# Shaping a minibinder against the mini-circle protein

The target was the mini-circle protein of Actinomycetes, possibly a single domain of it: MTQHRSDPDPFTTELLGWIQGATERICGSVAGLTEAQVRTPAAPSGWTIAGLVGHVHDSTWFWLHHVIAGNPMRFRGDDGWDNDPDLPFPQLVARLREDTARGCAAIARTASTDAPGWWPEGAWGGYRQDTVRGVLVHLLNDNAAHTGHLDLAREAIDGGVWDYAIDGIRRPADRN

The starting design was a 73-residue minibinder: MVDLEEYKKMSPRAQFRVMYEQRQIEQILESFVEMAIERGDSDDDIEELKKMLRRARKQIEMLEEVTFEKMNS

Structure prediction before any mutation:
Amino acid sequence: MTQHRSDPDPFTTELLGWIQGATERICGSVAGLTEAQVRTPAAPSGWTIAGLVGHVHDSTWFWLHHVIAGNPMRFRGDDGWDNDPDLPFPQLVARLREDTARGCAAIARTASTDAPGWWPEGAWGGYRQDTVRGVLVHLLNDNAAHTGHLDLAREAIDGGVWDYAIDGIRRPADRN
Amino acid sequence: MVDLEEYKKMSPRAQFRVMYEQRQIEQILESFVEMAIERGDSDDDIEELKKMLRRARKQIEMLEEVTFEKMNS
């Protein structure tokens, strides 16, 4: 039996903080790249930075807005994601940032042990997360893994690497 | 979830970053278990967090094994 607390749930609060931080980390890893750079295949498998940023947005919005907040959508289980999304890249980045913030705000007072507000029927062969915090940990783990892929792609493009001291990309061209 | 086959193909610097991020998730879950115990949360709620922590630790162990094998090849 789960009760709604009068104070915000500290597990929800902390996980949402980490999820917003992961979005900022992802946005920072691709800062300053050109349209051509982000639409060129980043690996032999064919994914692009633009496609991955678009996927991170769709996944983050899916888990926050639809699953946790309880706003059903059509879900087919095998729908692909677009590796060459039609929006200009700065708009893809802005949309990820904006919708992460909106999605987090909408569920900020949700008890972490509550069941998600909606779950896609028949998805993933019956796999399911039973709690809000289970969904949030899953999302955080997926987005953390994507930072590794983006950092590699970034370094291959311009030698830029994430510098934890400045929370941003340091490029060889940025030397004093 | 980190794909082990993709991790094996990464440079040592990339592997370090992936491992760094995974250890942050482990630390978050450790603090959650500690907080839940201190608050007196139900045994079922605490066990759910411990299961998440065990999964995170298992992932880290698998990545460490791949990292060790690569360093010794």

The site was largely helical. The binder's second helix ran past target residues Phe11, Trp18, Asn141 and Tyr164, while its third helix met the target's Thr131 and Arg133. All structures and binding effects described here were predicted by computation, not measured. Each round applied one mutation to the incumbent, the best binder so far.

## Around the target's Phe11 and Arg133

With Leu49Asn, the first mutation, predicted binding came out far weaker than for the starting design. On the third helix, Leu49 had packed against the target's Phe11 and Arg133, but the variant could not be placed reliably. A polar amide was probably a poor partner for the aromatic ring.

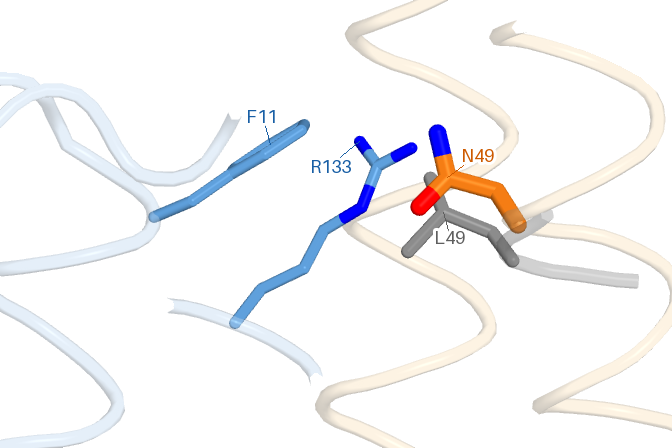
Leu49Asn beside Phe11 and Arg133, with the old side chain gray, the new one orange and target residues blue. Here and below, any dashes link polar atoms that lie close in one sampled model; a bond that most other predictions lack is treated as absent in the text.

Against the same baseline, Glu48Arg sharply lowered computed affinity. Neighboring Glu48 had formed a salt bridge with the target's Arg133 and a hydrogen bond with its Thr131. No dependable binding mode emerged, plausibly because the charge reversal set two positive groups together.

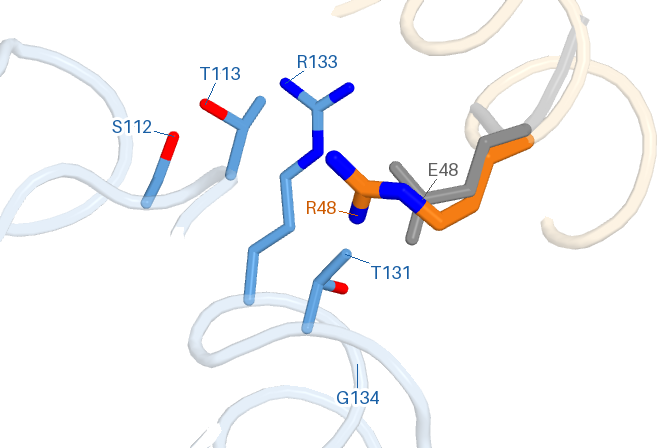
Glu48Arg laid onto the earlier pose, near target residues Thr113, Thr131 and Arg133.

In the modelling, Phe32Leu appeared to compromise binding severely, leaving the binder's position uncertain. From the second helix, Phe32 had rested on the target's Phe11, Glu14 and Leu15. Leucine is also hydrophobic, so the broad, flat ring itself seemed to matter.

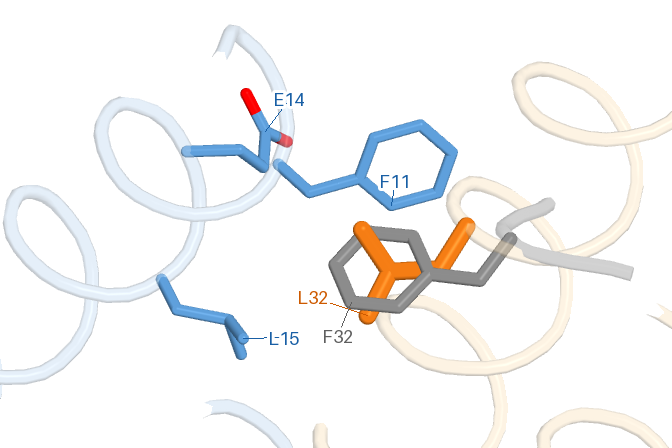
Phe32Leu with target residues Phe11, Glu14 and Leu15.

## Along the binder's second helix

With Ile25Val, predicted binding was much weaker than the incumbent's, and no trustworthy complex was obtained. Ile25 had nestled against the target's Leu140 and Asn141. Valine is just one carbon smaller, suggesting that this contact needed isoleucine's full reach.

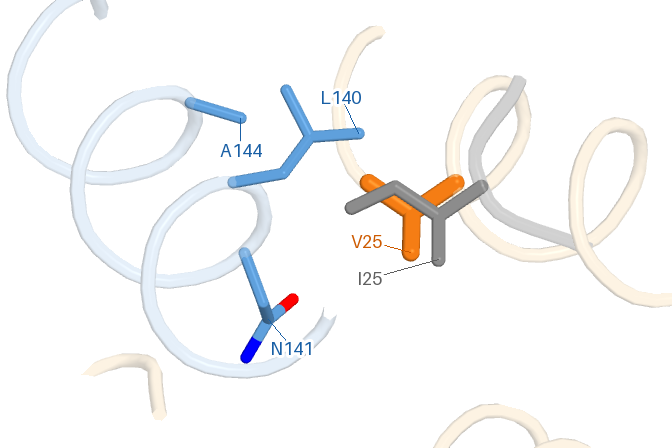
Ile25Val with target residues Leu140, Asn141 and Ala144.

Relative to the incumbent, Tyr20Pro greatly reduced expected affinity and gave no convincing placement. Tyr20 had lain against the target's Tyr164. Proline removes both the aromatic ring and a backbone hydrogen-bond donor, so lost packing or a distorted helix could have been responsible.

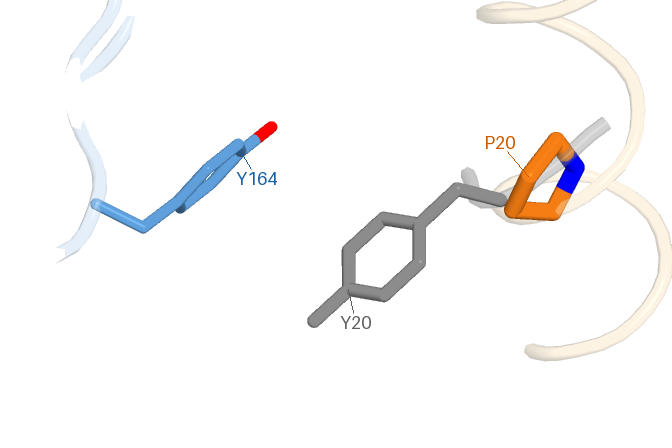
Tyr20Pro with the target's Tyr164.

## Beside the target's Thr131 and Trp18

Glu48Met appeared to undermine modelled binding badly, again without a reliable complex. Methionine is long and flexible but cannot replace glutamate's salt bridge to the target's Arg133. Because a neutral residue also fared poorly, repulsion could not be the whole explanation at this position.

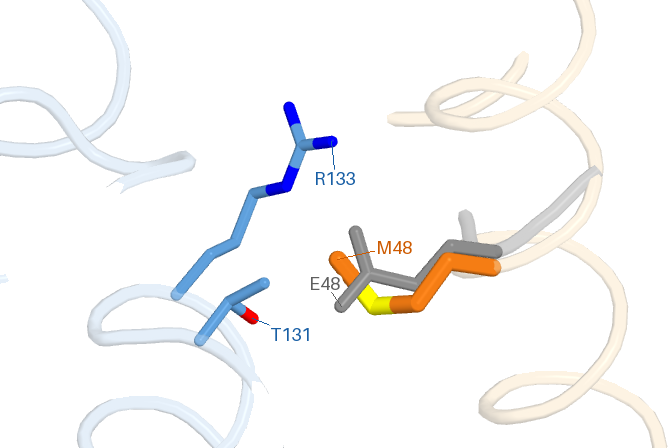
Glu48Met with target residues Thr131 and Arg133.

With Gln24Glu, computed binding came out weaker than for the incumbent. This second-helix position touched the target's Trp18 both before and after, and the binder's Arg17 gained packing against the target's Asp151. The contacts did not explain the decline, although holding a negative charge against an indole ring may have been costly.

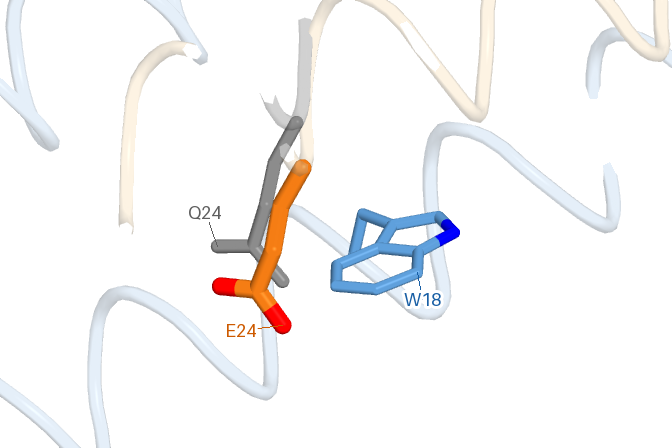
Gln24Glu with the target's Trp18.

Taking the incumbent as baseline, Glu48Thr lowered predicted affinity steeply and left the docking unresolved. Threonine can hydrogen-bond, but it is short and uncharged. Like arginine and methionine, it lacked the carboxylate that had paired with the target's Arg133, the likeliest common cause.

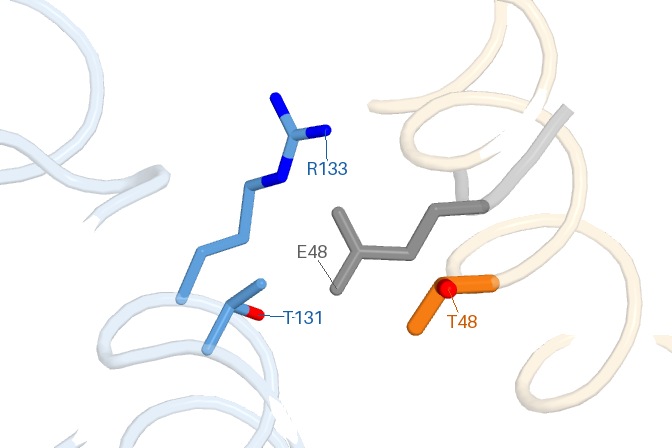
Glu48Thr with target residues Thr131 and Arg133.

## The binder's first loop and the helices beyond

Ser11Ala appeared to boost predicted binding greatly, and the variant became the incumbent. In the loop before the second helix, Ser11 had only grazed the target's Leu152; alanine brushed both Leu152 and Glu155. The larger changes lay elsewhere. The binder's Glu6 gained a hydrogen bond to the target's His149, and its Arg17 gained hydrogen bonds to the target's Ser29 and Arg25 backbone. Meanwhile, the binder's Arg13 lost its salt bridge to the target's Glu155. Removing the hydroxyl perhaps let the loop settle differently.

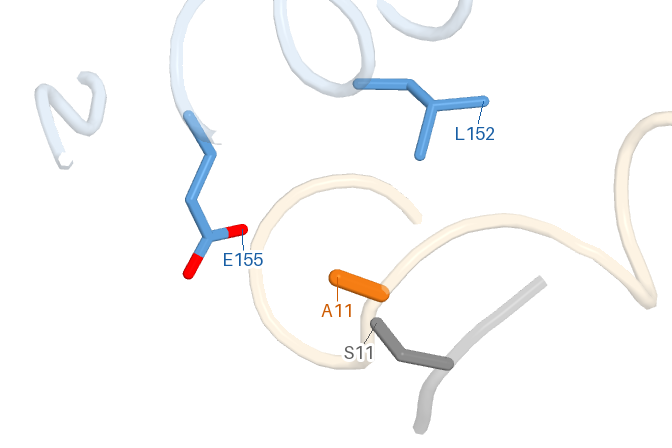
Ser11Ala with target residues Leu152 and Glu155.

With Met52Phe, modelled binding was far weaker than for this new incumbent. On the third helix, methionine had packed against the target's Arg133, and phenylalanine reached its Gly134 as well. The binder's Asp45 gained a salt bridge to that arginine, and its Arg17 bonded to the target's Trp162 backbone, but the hydrogen bonds acquired with Ala11 disappeared. The rigid ring may have disturbed the fit farther along the interface.

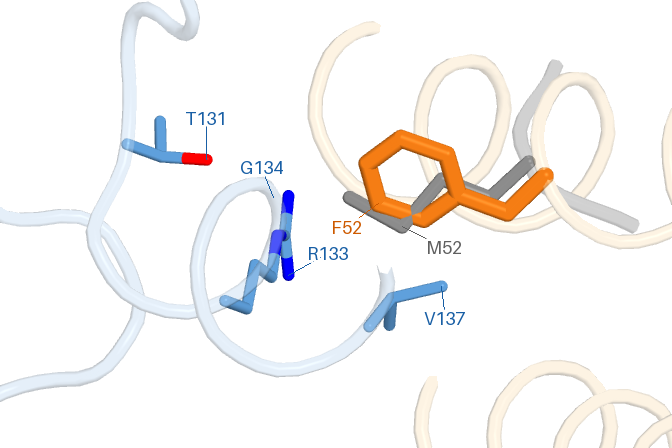
Met52Phe with target residues Thr131, Arg133, Gly134 and Val137.

Compared with the incumbent, Glu21His cut expected affinity heavily. Histidine preserved this second-helix position's packing on the target's Ala144 but lost its salt bridge to the target's Arg25, probably the main cost. The binder's Glu6 also released the target's His149. The salt bridge from binder Arg13 to target Glu155 returned, evidently without compensating.

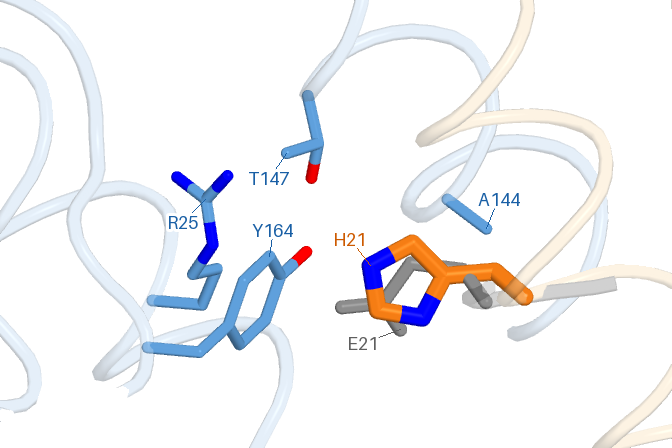
Glu21His with target residues Arg25, Ala144, Thr147 and Tyr164.

## The patch centered on the target's Phe11

By the calculations, Arg39Ala appeared to damage binding severely. In the incumbent, Arg39 had leaned on the target's Phe11 from the far end of the second helix. Alanine made no lasting contact, and the binder adopted another pose. Arginine's long side chain had probably helped cover the ring.

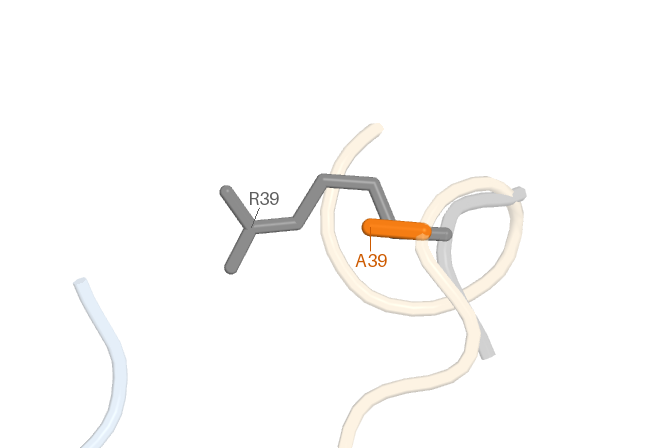
Arg39Ala, with the old binder laid onto the new pose and no target residue near enough to draw.

With Phe32Ser, predicted binding fell far below the incumbent's. The binder docked differently, and serine only skimmed the target's Phe11 and Glu14, losing its Leu15 altogether. Together with the leucine variant, this suggested a need for a large aromatic surface.

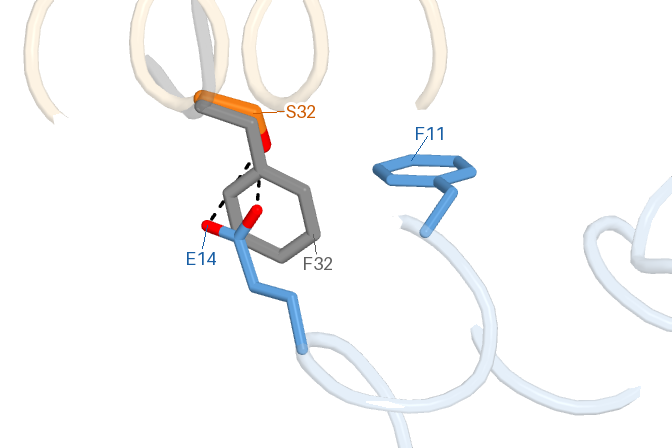
Phe32Ser near target residues Phe11 and Glu14, with the old binder laid onto the new pose.

From the same baseline, Leu49Phe markedly lowered computed affinity. The pose shifted, and the ring met the target's Pro10 instead of its Phe11 and Arg133. Distant hydrogen bonds from the binder's Met1, Glu6 and Arg17 were lost. Since asparagine had also fared badly, this position seemed to require both nonpolar character and leucine's dimensions.

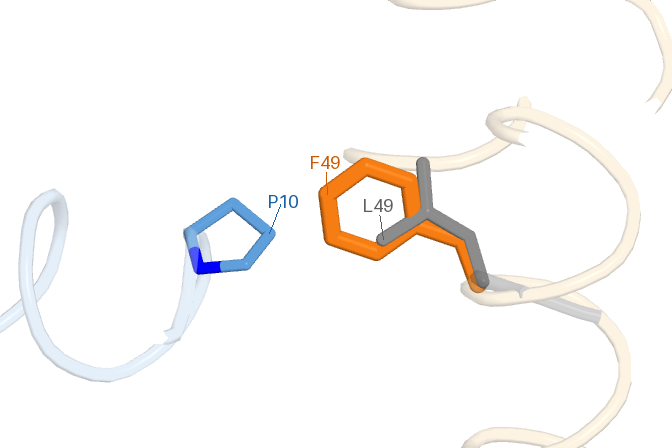
Leu49Phe near the target's Pro10, with the old binder laid onto the new pose.

## Between the target's Asn141 and Ala144

Gln22Ile appeared to strengthen predicted binding greatly and was carried forward. On the second helix, glutamine had hydrogen-bonded to the target's Asn141, whereas isoleucine packed against its Ala144. The binder's Met10 and Ala14 gained packing on the target's His149 and Gly148, respectively, and binder Arg13 recovered its salt bridge to target Glu155. Hydrogen bonds from binder Met1 to target Asp142 and from binder Arg17 to the target's Arg25 backbone were lost. A nonpolar side chain probably seated the helix more snugly on this stretch of small target residues.

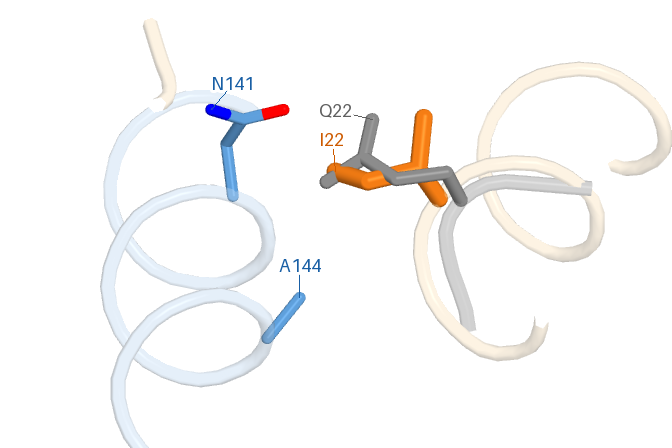
Gln22Ile with target residues Asn141 and Ala144.

## The interface as a whole

The best design combined Ser11Ala and Gln22Ile. It had a confidently modelled interface and was predicted to bind far better than the starting design: MVDLEEYKKMAPRAQFRVMYEIRQIEQILESFVEMAIERGDSDDDIEELKKMLRRARKQIEMLEEVTFEKMNS

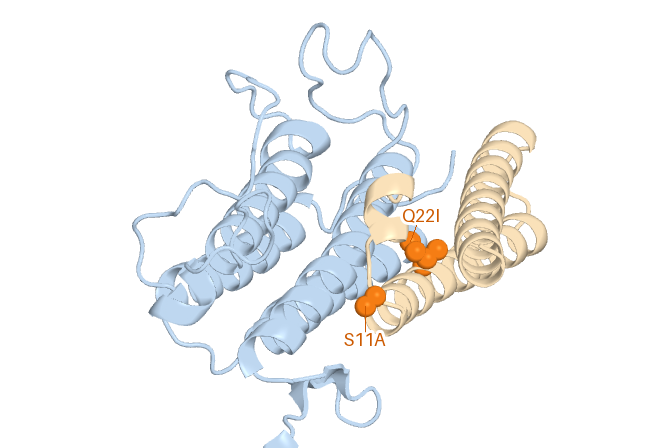
The final complex, with the target pale blue, the binder pale orange and the changed side chains as orange spheres.

The predictions favored closely fitted packing flanked by complementary charges. Around the target's Phe11, the binder did best with an aromatic ring at 32, a medium-sized aliphatic residue at 49 and a long arginine at 39. Isoleucines at binder positions 22 and 25 suited the target surface from Leu140 to Ala144, and glutamates at 21 and 48 matched the target's Arg25 and Arg133. Elsewhere on the binder, the models preferred alanine at loop position 11, tyrosine at 20, neutral glutamine at 24 and flexible methionine at 52.

The changes to avoid, by these predictions, were shrinking the packing residues at 25, 32 or 39, forcing phenylalanine into 49 or 52, removing either paired glutamate, putting proline at 20 and placing a negative charge against the target's Trp18.